The starting design is an antibody Fv directed against a bacterial ferredoxin, and it rests on a largely acidic surface of helices and loops. All structures and outcomes described here are computational predictions, with no experimental test behind them.

Target sequence: MSHHLTEAVKACITACDECATECGNCFTHMVGKESSNDCPACCIECAAMCRMCADAMARNSPFQKEICALCAKICDWCAEQCDAHDMDHCKRCAEACRRCAEACRSMGG

Starting design: VH: QVQLVQSGAEVKKPGASVKVSCKASGYTFTKLNIHWVRQAPGQGLEWMGRINPDSGYAKYAPRLQDRVTMTRDTSTSTVYMELSSLRSEDTAVYYCASFGDFGDYWGQGTTVTVSS VL: DVVMTQSPLSLPVTLGQPASISCKSSQSLVNREGYSSLNWFQQRPGQSPRRLIYQVSNLEPGVPDRFSGSGSGTDFTLKISRVEAEDVGVYYCLQTKNSPYLFGQGTRLEIK

Computed backbone of the complex, before any changes:
């Protein structure tokens, strides 16, 4: 009998937590500034979603598949918005969002 | 002073590939995203894609994504744009540029001529 | 895809007179904070393009203040208060909210 918190699930939870952290940092540096796109607003959506997704996986939620699918979609959007910026915090956020989206796709299909 | 210096003009046959270089200087190479923009004779500007030189991640225009590859070499502070399966419609001046959060900088342009 | 449509495509202007160029996007460029991601570029004959204005109305350093930008949403305008000989060239709008980034067709400004 295998347990739910496999190495793959743990890696996805870690990716979500890192993404939420980088999104929070990006939001803080961007708030109150003019932005050419949806950064930093996308970072708020993404951080909240990533926290929810990590929690759902940790609980072995019966809805984790749908939550991870939505998380991947939101992370893809946030990565695109942040990667368009040259600032270090935006680039770090975009990279974390890409990693998280890829991990979540493998969990939610 | 920020400079983007591109490789010289190219003449190619249909079906070949071309690889244009863009050497950056005057700033920390990984700081600025680099866009590629082309302009066919007598025509307007067409965005081809961008590359993040820090990660190497590139985003391409959907019209070109099957034929374009953007790469970089951090040791030489150079980005590259490679376009394959060339057609006569690819005859254009190709520019590398940065027009993001930290200013506006353009290469001098590279003329690529595709003819049989 | 967000299509950018410029008018006019050809703009003959008398030296010292004002000029106005319109750019319309097929979709709203307003972000969640209310800013619009519209840029203006100039290309003088034989030269690389350069950005004049970013985010609707912000002038690049070194751009003369006779240039101004305005608009929001889908309708944007570039104005030159007093056209000078050095302003001859082609002007492009570009949205940078979402890729692919599509330039307008260009407006050729000429001195008549």
């Amino acid at each position: 009998m295998s347990h739910h918190l496999t190495e793959a699930v743990k890696a996805c939870i870690t990716a979500c937590d890192e993404c939420a952290t980088e999104c929070g940092n990006c939001f803080t540096h961007m708030v109150g500034k003019e932005s050419s796109n949806d950064c930093p607003a996308c970072c708020i959506e993404c951080a909240a979603m990533c926290r929810m997704c990590a929690d759902a996986m940790a609980r072995n939620s019966p809805f984790q598949k749908e939550i991870c699918a939505l998380c991947a979609k939101i992370c893809d959007w946030c990565a695109e918005q942040c990667d368009a910026h040259d600032m270090d915090h935006c680039k770090r956020c975009a990279e974390a969002c890409r990693r998280c989206a890829e991990a979540c796709r493998s969990m939610g299909g | 002073q920020v400079q983007l210096v591109q490789s010289g003009a190219e003449v190619k046959k249909p079906g070949a590939s071309v690889k244009v270089s863009c050497k950056a200087s005057g700033y920390t190479f990984t700081k600025l995203n680099i866009h590629w923009v082309r302009q066919a004779p007598g025509q307007g500007l067409e965005w081809m894609g961008r590359i993040n030189p820090d990660s190497g991640y590139a985003k391409y225009a959907p019209r070109l994504q099957d034929r374009v590859t953007m790469t970089r070499d951090t040791s030489t502070s150079t980005v590259y744009m490679e376009l394959s399966s060339l057609r006569s419609e690819d005859t254009a001046v190709y520019y590398c540029a940065s027009f993001g959060d930290f200013g506006d900088y353009w290469g001098q342009g590279t003329t690529v001529t595709v003819s049989s | 895809d967000v299509v950018m449509t410029q008018s006019p495509l050809s703009l003959p202007v008398t030296l010292g007179q004002p000029a106005s160029i319109s750019c319309k996007s097929s979709q709203s460029l307003v972000n969640r904070e209310g800013y619009s991601s519209l840029n203006w570029f100039q290309q003088r004959p034989g030269q690389s393009p350069r950005r004049l204005i970013y985010q609707v109305s912000n002038l690049e350093p070194g751009v003369p203040d006779r240039f101004s930008g305005s608009g929001s949403g889908t309708d944007f305008t570039l104005k030159i208060s007093r056209v000078e000989a050095e302003d001859v060239g082609v002007y492009y709008c570009l949205q940078t909210k979402n890729s692919p980034y599509l330039f307008g067709q260009g407006t050729r400004l000429e001195i008549k």

Numbering is sequential along each chain. Antibody residues are marked heavy or light, and unmarked residues belong to the target. The heavy chain covers the stretch from Glu80 to Arg98: heavy Arg50 and heavy Lys59 form salt bridges with Glu80, heavy Tyr57 lies against Asp83 and Arg98, and CDR-H3 meets the His85–Met87 loop. The light chain holds the Glu34–Asp38 loop, mainly through CDR-L1, where light Arg32 also pairs with Glu45. Each variant is built on, and compared with, the best design so far, termed the current lead. Mutations come in pairs, so their individual effects can only be inferred.

The variant light N31Q/S99Y is inferior to the starting design by the score. Light Asn31 hydrogen-bonds to the backbone of Ser35 and Asn37, whereas the longer glutamine retains only Asn37, perhaps overreaching so close a loop. Light Tyr99 replaces the serine's side-chain hydrogen bond to Glu80 with packing and a main-chain bond.

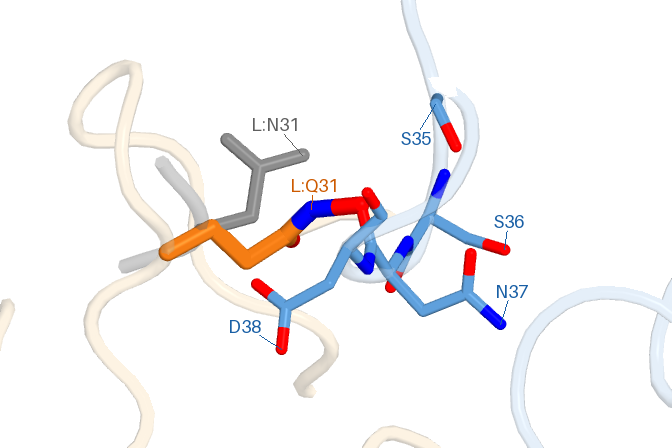
Light N31Q beside Ser35 to Asp38, with the old side chain in gray, the new one in orange and target residues in blue. Dashes in these pictures mark polar contacts in a single prediction; the discussion ignores those that don't recur across predictions.

With light E33N/Y35F, the modelled interface improves. Light Glu33 only grazes the target, but the asparagine hydrogen-bonds to the backbone of Asn37, Asp38, Cys39 and Ala41. A neutral amide can both donate and accept such bonds, and plausibly suits this acidic neighbourhood better than a carboxylate. Light Phe35 packs against Glu34 as the tyrosine did. This variant becomes the current lead.

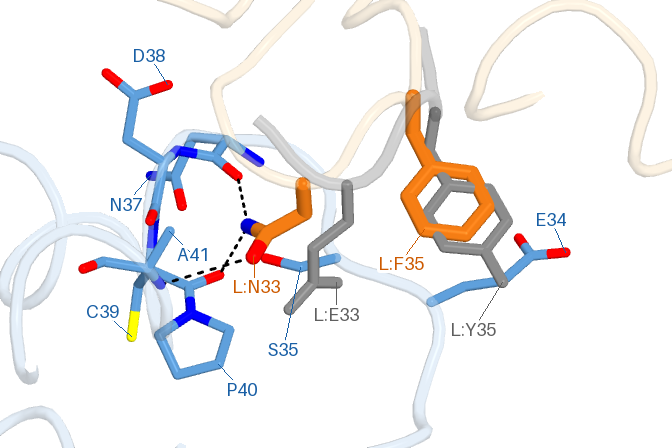
Light E33N/Y35F with Glu34, Ser35 and Asn37 to Ala41.

Heavy F102H with light N58Y is expected to be a much weaker binder. Heavy Phe102 covers Asp86 and Met87, while the more polar histidine keeps only Asp86, suggesting that the methionine prefers a hydrophobic partner. Light Tyr58 preserves the asparagine's hydrogen bond to Glu34 and adds packing.

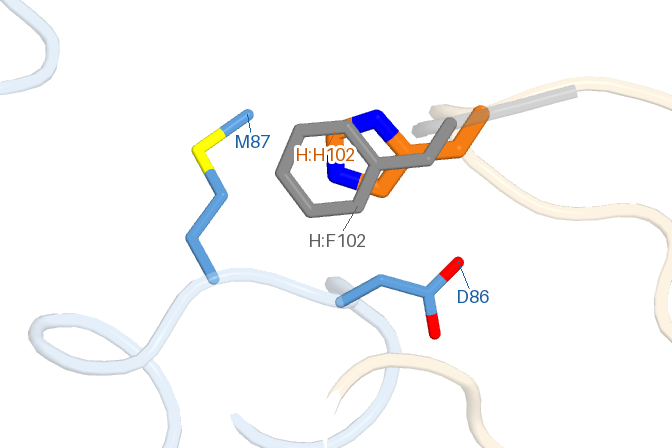
Heavy F102H with Asp86 and Met87.

The modelled interface deteriorates under light N33K/F35G. The lysine makes none of the backbone hydrogen bonds of light Asn33 and merely brushes Gly32 and Lys33. Light Gly35 has no ring to lay against Glu34, which also loses its hydrogen bonds to light Gln55 and light Asn58.

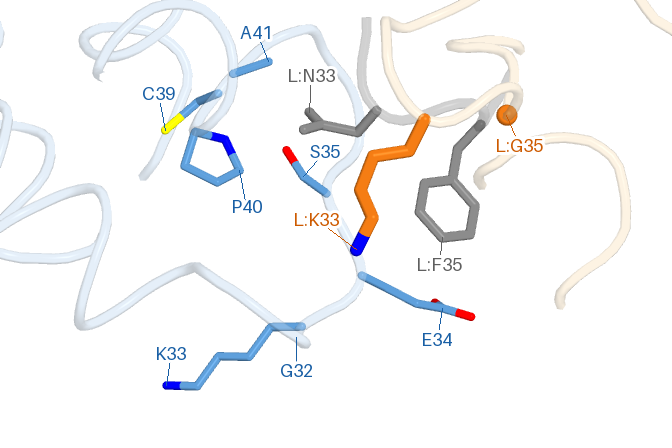
Light N33K/F35G with Gly32 to Ser35 and Cys39 to Ala41.

Heavy N52T with light R32Y is far inferior by the score. Light Tyr32 packs against Asp38, Pro40 and Ala41, but gives up the arginine's contact with Trp77 and, being neutral, its salt bridge to Glu45. Heavy Thr52 still touches Lys91, although nearby heavy Arg50 loses a salt bridge to Asp83. Lost charge pairing is a likely cost.

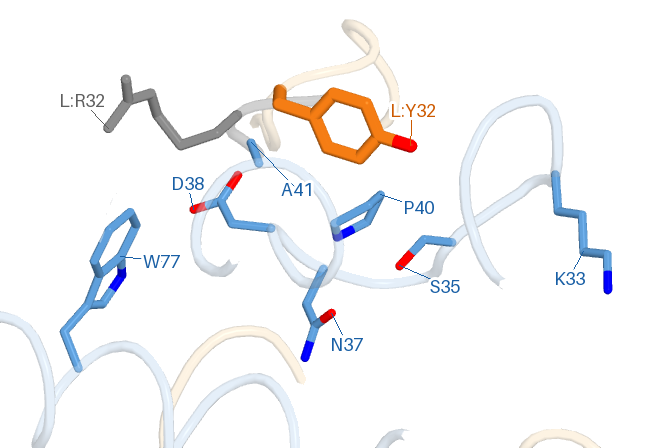
Light R32Y with Asp38, Pro40, Ala41 and Trp77.

For heavy N33H/Y57V, the prediction is a much weaker binder. Heavy His33 exchanges the asparagine's bond to the His85 backbone for further contact with Asp86 and Lys91. The clearer loss is at heavy Val57, which appears too short to reach Asp83 and Arg98 as the tyrosine does.

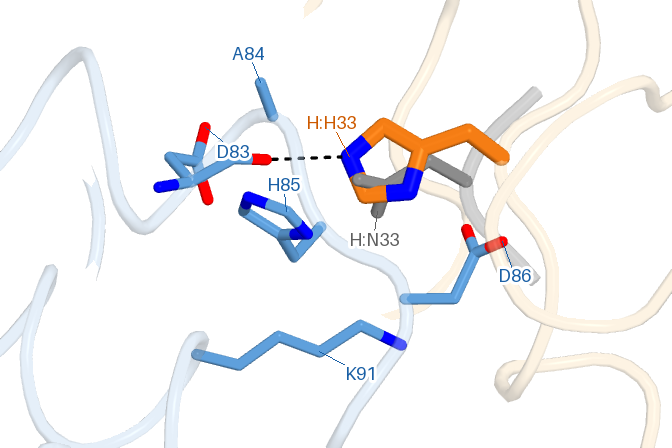
Heavy N33H with Asp83 to Asp86 and Lys91.

Heavy N33Y with light S37I makes the modelled interface deteriorate sharply, and no reliable pose emerges. In the current lead, heavy Asn33 bonds to the backbone of Asp83 and His85, and light Ser37 to that of Ser36. Bulky replacements may not fit so near the target's main chain.

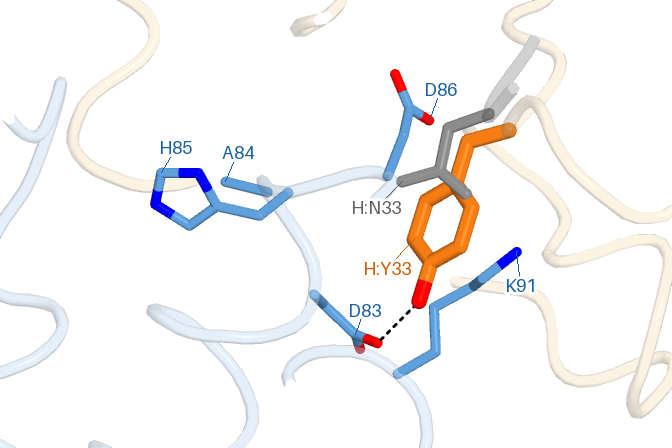
Heavy N33Y with Asp83 to Asp86 and Lys91.

By the score, heavy Y57D with light T96Y is markedly inferior. Heavy Asp57 gains a salt bridge to Arg98, and light Tyr96 packs on Ser36, which the threonine scarcely reaches. However, the ring's contact with Asp83 disappears, as do the salt bridges from heavy Arg50 to Asp83 and heavy Lys59 to Glu80. An added carboxylate may disturb this acidic patch.

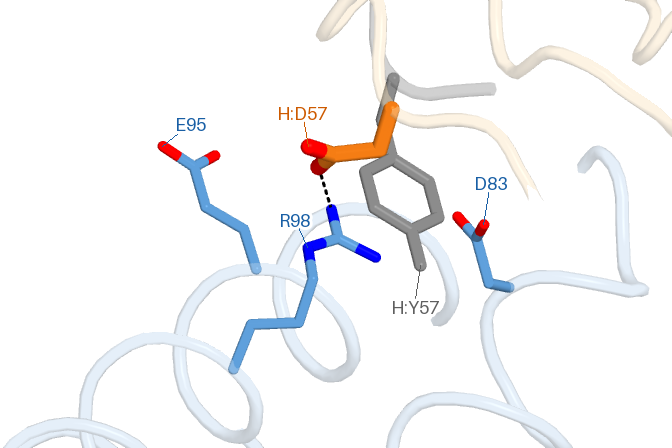
Heavy Y57D with Asp83, Glu95 and Arg98.

A much weaker binder is also expected from heavy F102P with light S99T. Light Thr99 keeps the serine's hydrogen bond to Glu80 and adds another through its main chain. Heavy Pro102, by contrast, leaves both Asp86 and Met87, again pointing to the value of the phenyl ring.

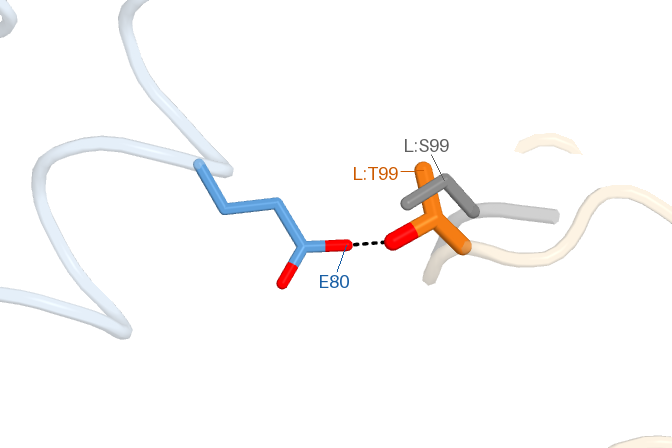
Light S99T with Glu80.

Light N31P/S37K is far inferior by the score, with no dependable binding pose. Both original residues hydrogen-bond to the backbone of the Ser35–Asn37 segment. Proline cannot donate such bonds, and lysine may be too long to stand in for serine.

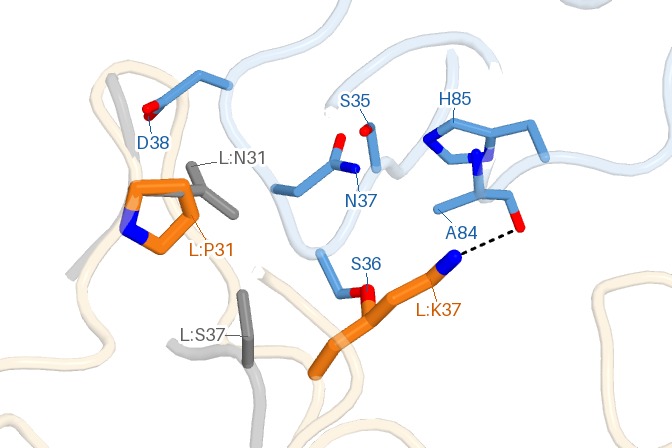
Light N31P/S37K with Ser35 to Asp38, Ala84 and His85.

Heavy D101E with light P100Q is expected to be a stronger binder. Like the aspartate, heavy Glu101 hydrogen-bonds to His85 and the Asp86 backbone, packs on His85 and Met87, and lies near the like charge of Asp86. Neither residue at light position 100 makes steady contact. Heavy Asn52 gains hydrogen bonds to Asp83 and Lys91, but several main-chain bonds are lost, so the contacts do not clearly explain the gain. Both mutations enter the current lead.

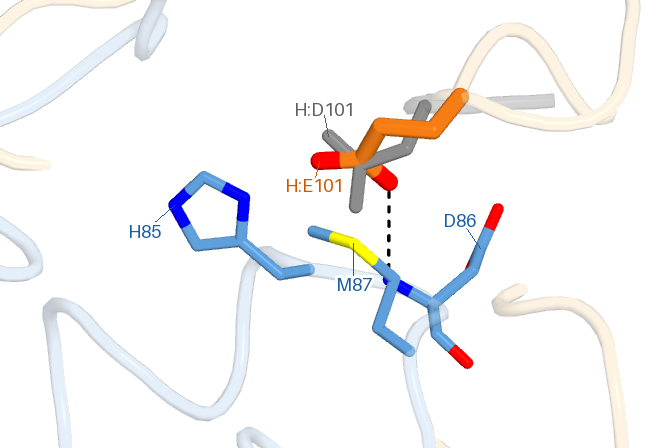
Heavy D101E with His85, Asp86 and Met87.

Heavy D54K with light Q55V proves superior by the score and becomes the current lead. Heavy Asp54 has no steady partner, whereas the lysine forms a salt bridge with Asp88 and packs along Lys91, so the charge reversal plausibly helps. Light Val55 gives up the glutamine's bond to the Ser35 backbone but still packs against Glu34 and Ser36.

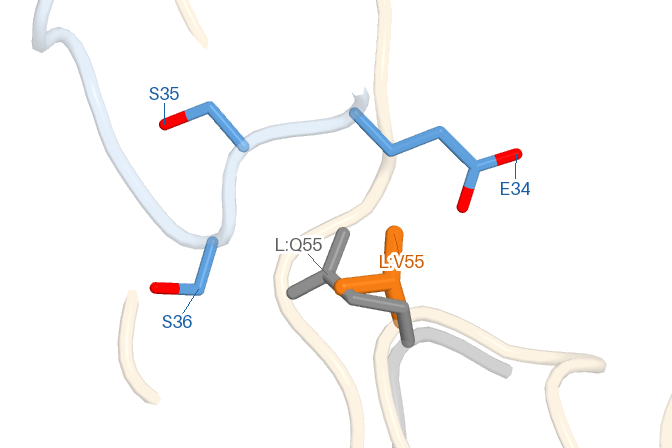
Light Q55V with Glu34, Ser35 and Ser36.

Light S37D/K97L leaves the score essentially unchanged, and the current lead stands. Light Asp37 packs on Ser36 in place of the serine's hydrogen bond. Light Lys97 only skims Ser36 in the current lead, so little seems lost when leucine makes no steady contact.

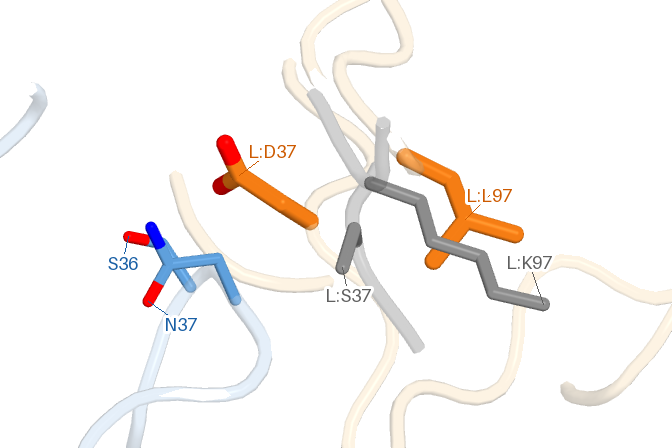
Light S37D/K97L with Ser36 and Asn37.

With heavy Y57F/G100L, the modelled interface deteriorates greatly. Heavy Phe57 keeps Arg98 but loses the hydrogen bond and packing that the tyrosine now has with Glu80. Heavy Leu100, like the glycine, hardly touches Asp86, yet heavy Glu101 loses its packing on Met87 and heavy Phe102 its packing on Asp86. The added bulk may displace CDR-H3.

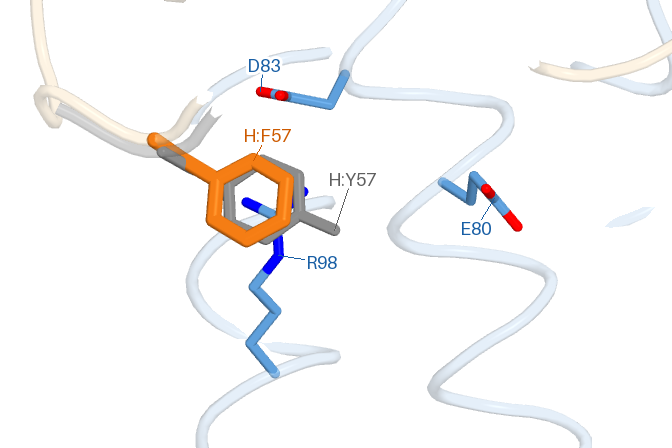
Heavy Y57F with Glu80, Asp83 and Arg98.

Heavy Y57L/E101Y is predicted to bind far more weakly, and its placement on the target is uncertain. The mutations remove both the ring spanning Glu80 and Arg98 and the carboxylate that bonds to His85 and the Asp86 backbone. Either loss could be responsible.

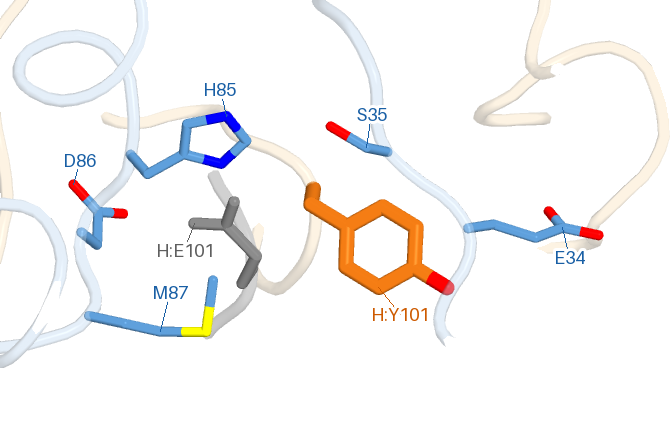
Heavy E101Y, laid onto the earlier design's pose, with His85, Asp86 and Met87.

Heavy Y57W with light S99V is about equal to the current lead by the score and is not retained. Heavy Trp57 packs on Arg98 but leaves Glu80, while light Val99 packs on Glu80, which the serine by now barely reaches. The tyrosine's hydrogen bond thus appears dispensable, at least in this pairing.

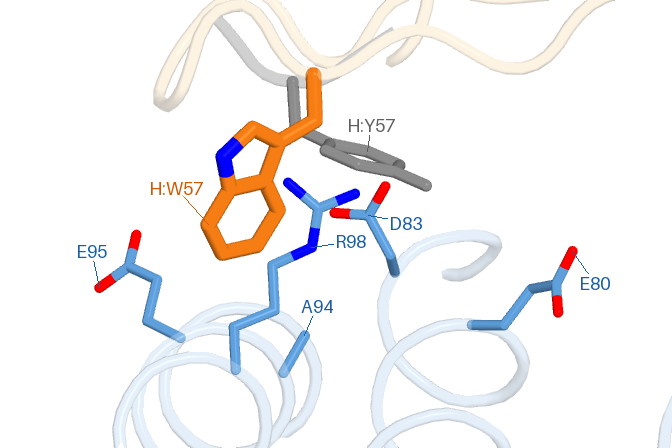
Heavy Y57W with Glu80, Asp83, Glu95 and Arg98.

No appreciable change in binding is expected from heavy S55H/K59Y, which is set aside. Heavy His55 packs on Glu95, barely within the serine's reach, and heavy Tyr59 trades the lysine's salt bridge to Glu80 for packing across Glu80 and Asp83. Heavy Arg50 takes up a bridge to Glu80, while heavy Lys54 loses its own to Asp88. These exchanges may roughly cancel.

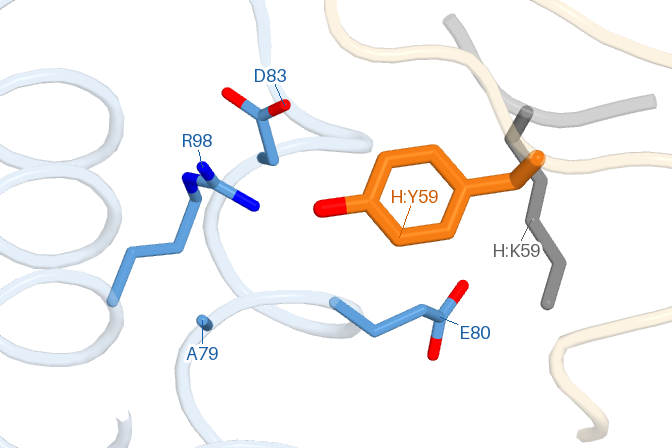
Heavy K59Y with Ala79, Glu80, Asp83 and Arg98.

Under light N31S/F35Y, the modelled interface holds level, leaving the current lead in place. Light Ser31 keeps the asparagine's bond to the Asn37 backbone, loses that to Ser35 and packs on Ser36. Light Tyr35 stays against Glu34 while shifting from Lys33 towards Ser35 and Ser36, so either ring seems acceptable.

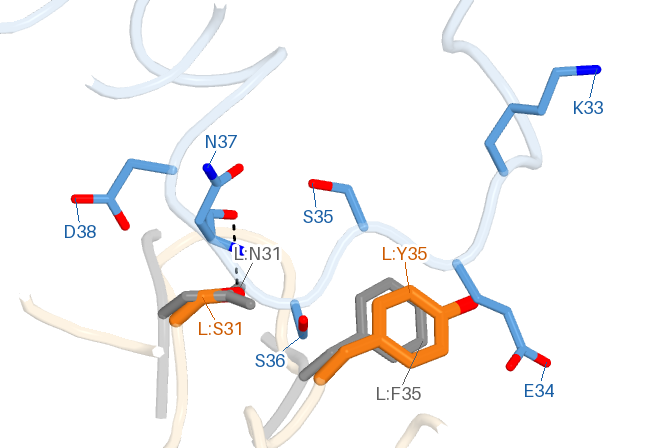
Light N31S/F35Y with Lys33 to Asp38.

The best design overall carries heavy D54K/D101E and light E33N/Y35F/Q55V/P100Q. It has a confidently modelled interface and is far superior to the starting design by the score.

Final design: VH: QVQLVQSGAEVKKPGASVKVSCKASGYTFTKLNIHWVRQAPGQGLEWMGRINPKSGYAKYAPRLQDRVTMTRDTSTSTVYMELSSLRSEDTAVYYCASFGEFGDYWGQGTTVTVSS VL: DVVMTQSPLSLPVTLGQPASISCKSSQSLVNRNGFSSLNWFQQRPGQSPRRLIYVVSNLEPGVPDRFSGSGSGTDFTLKISRVEAEDVGVYYCLQTKNSQYLFGQGTRLEIK

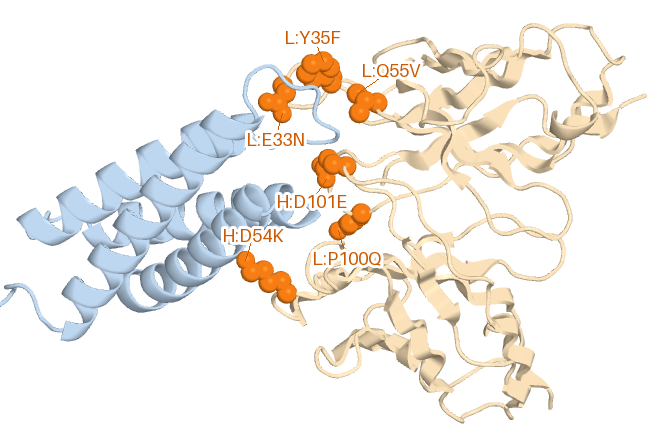
The whole final complex, with the target in pale blue, the binder in pale orange and side chains that differ from the start as orange spheres.

The predictions favor a binder that meets this target's exposed loop backbone with compact polar side chains. Asparagine suits light position 33 and heavy position 33, asparagine or serine suits light 31, and serine or aspartate suits light 37. The target's acidic side chains appear best served by basic partners, notably light Arg32 at Glu45 and heavy Lys54 at Asp88, although the bridges from heavy Lys54 and heavy Lys59 can be traded for other contacts. His85 is well matched by glutamate at heavy 101, despite the nearby Asp86.

Aromatic rings supply much of the packing: phenylalanine at heavy 102 over Asp86 and Met87, tyrosine or tryptophan at heavy 57 against Arg98, and phenylalanine or tyrosine at light 35 against Glu34. With the caution that no mutation is tested alone, the predictions argue against removing these rings, placing long, bulky or proline residues at the backbone-binding positions, and enlarging heavy Gly100.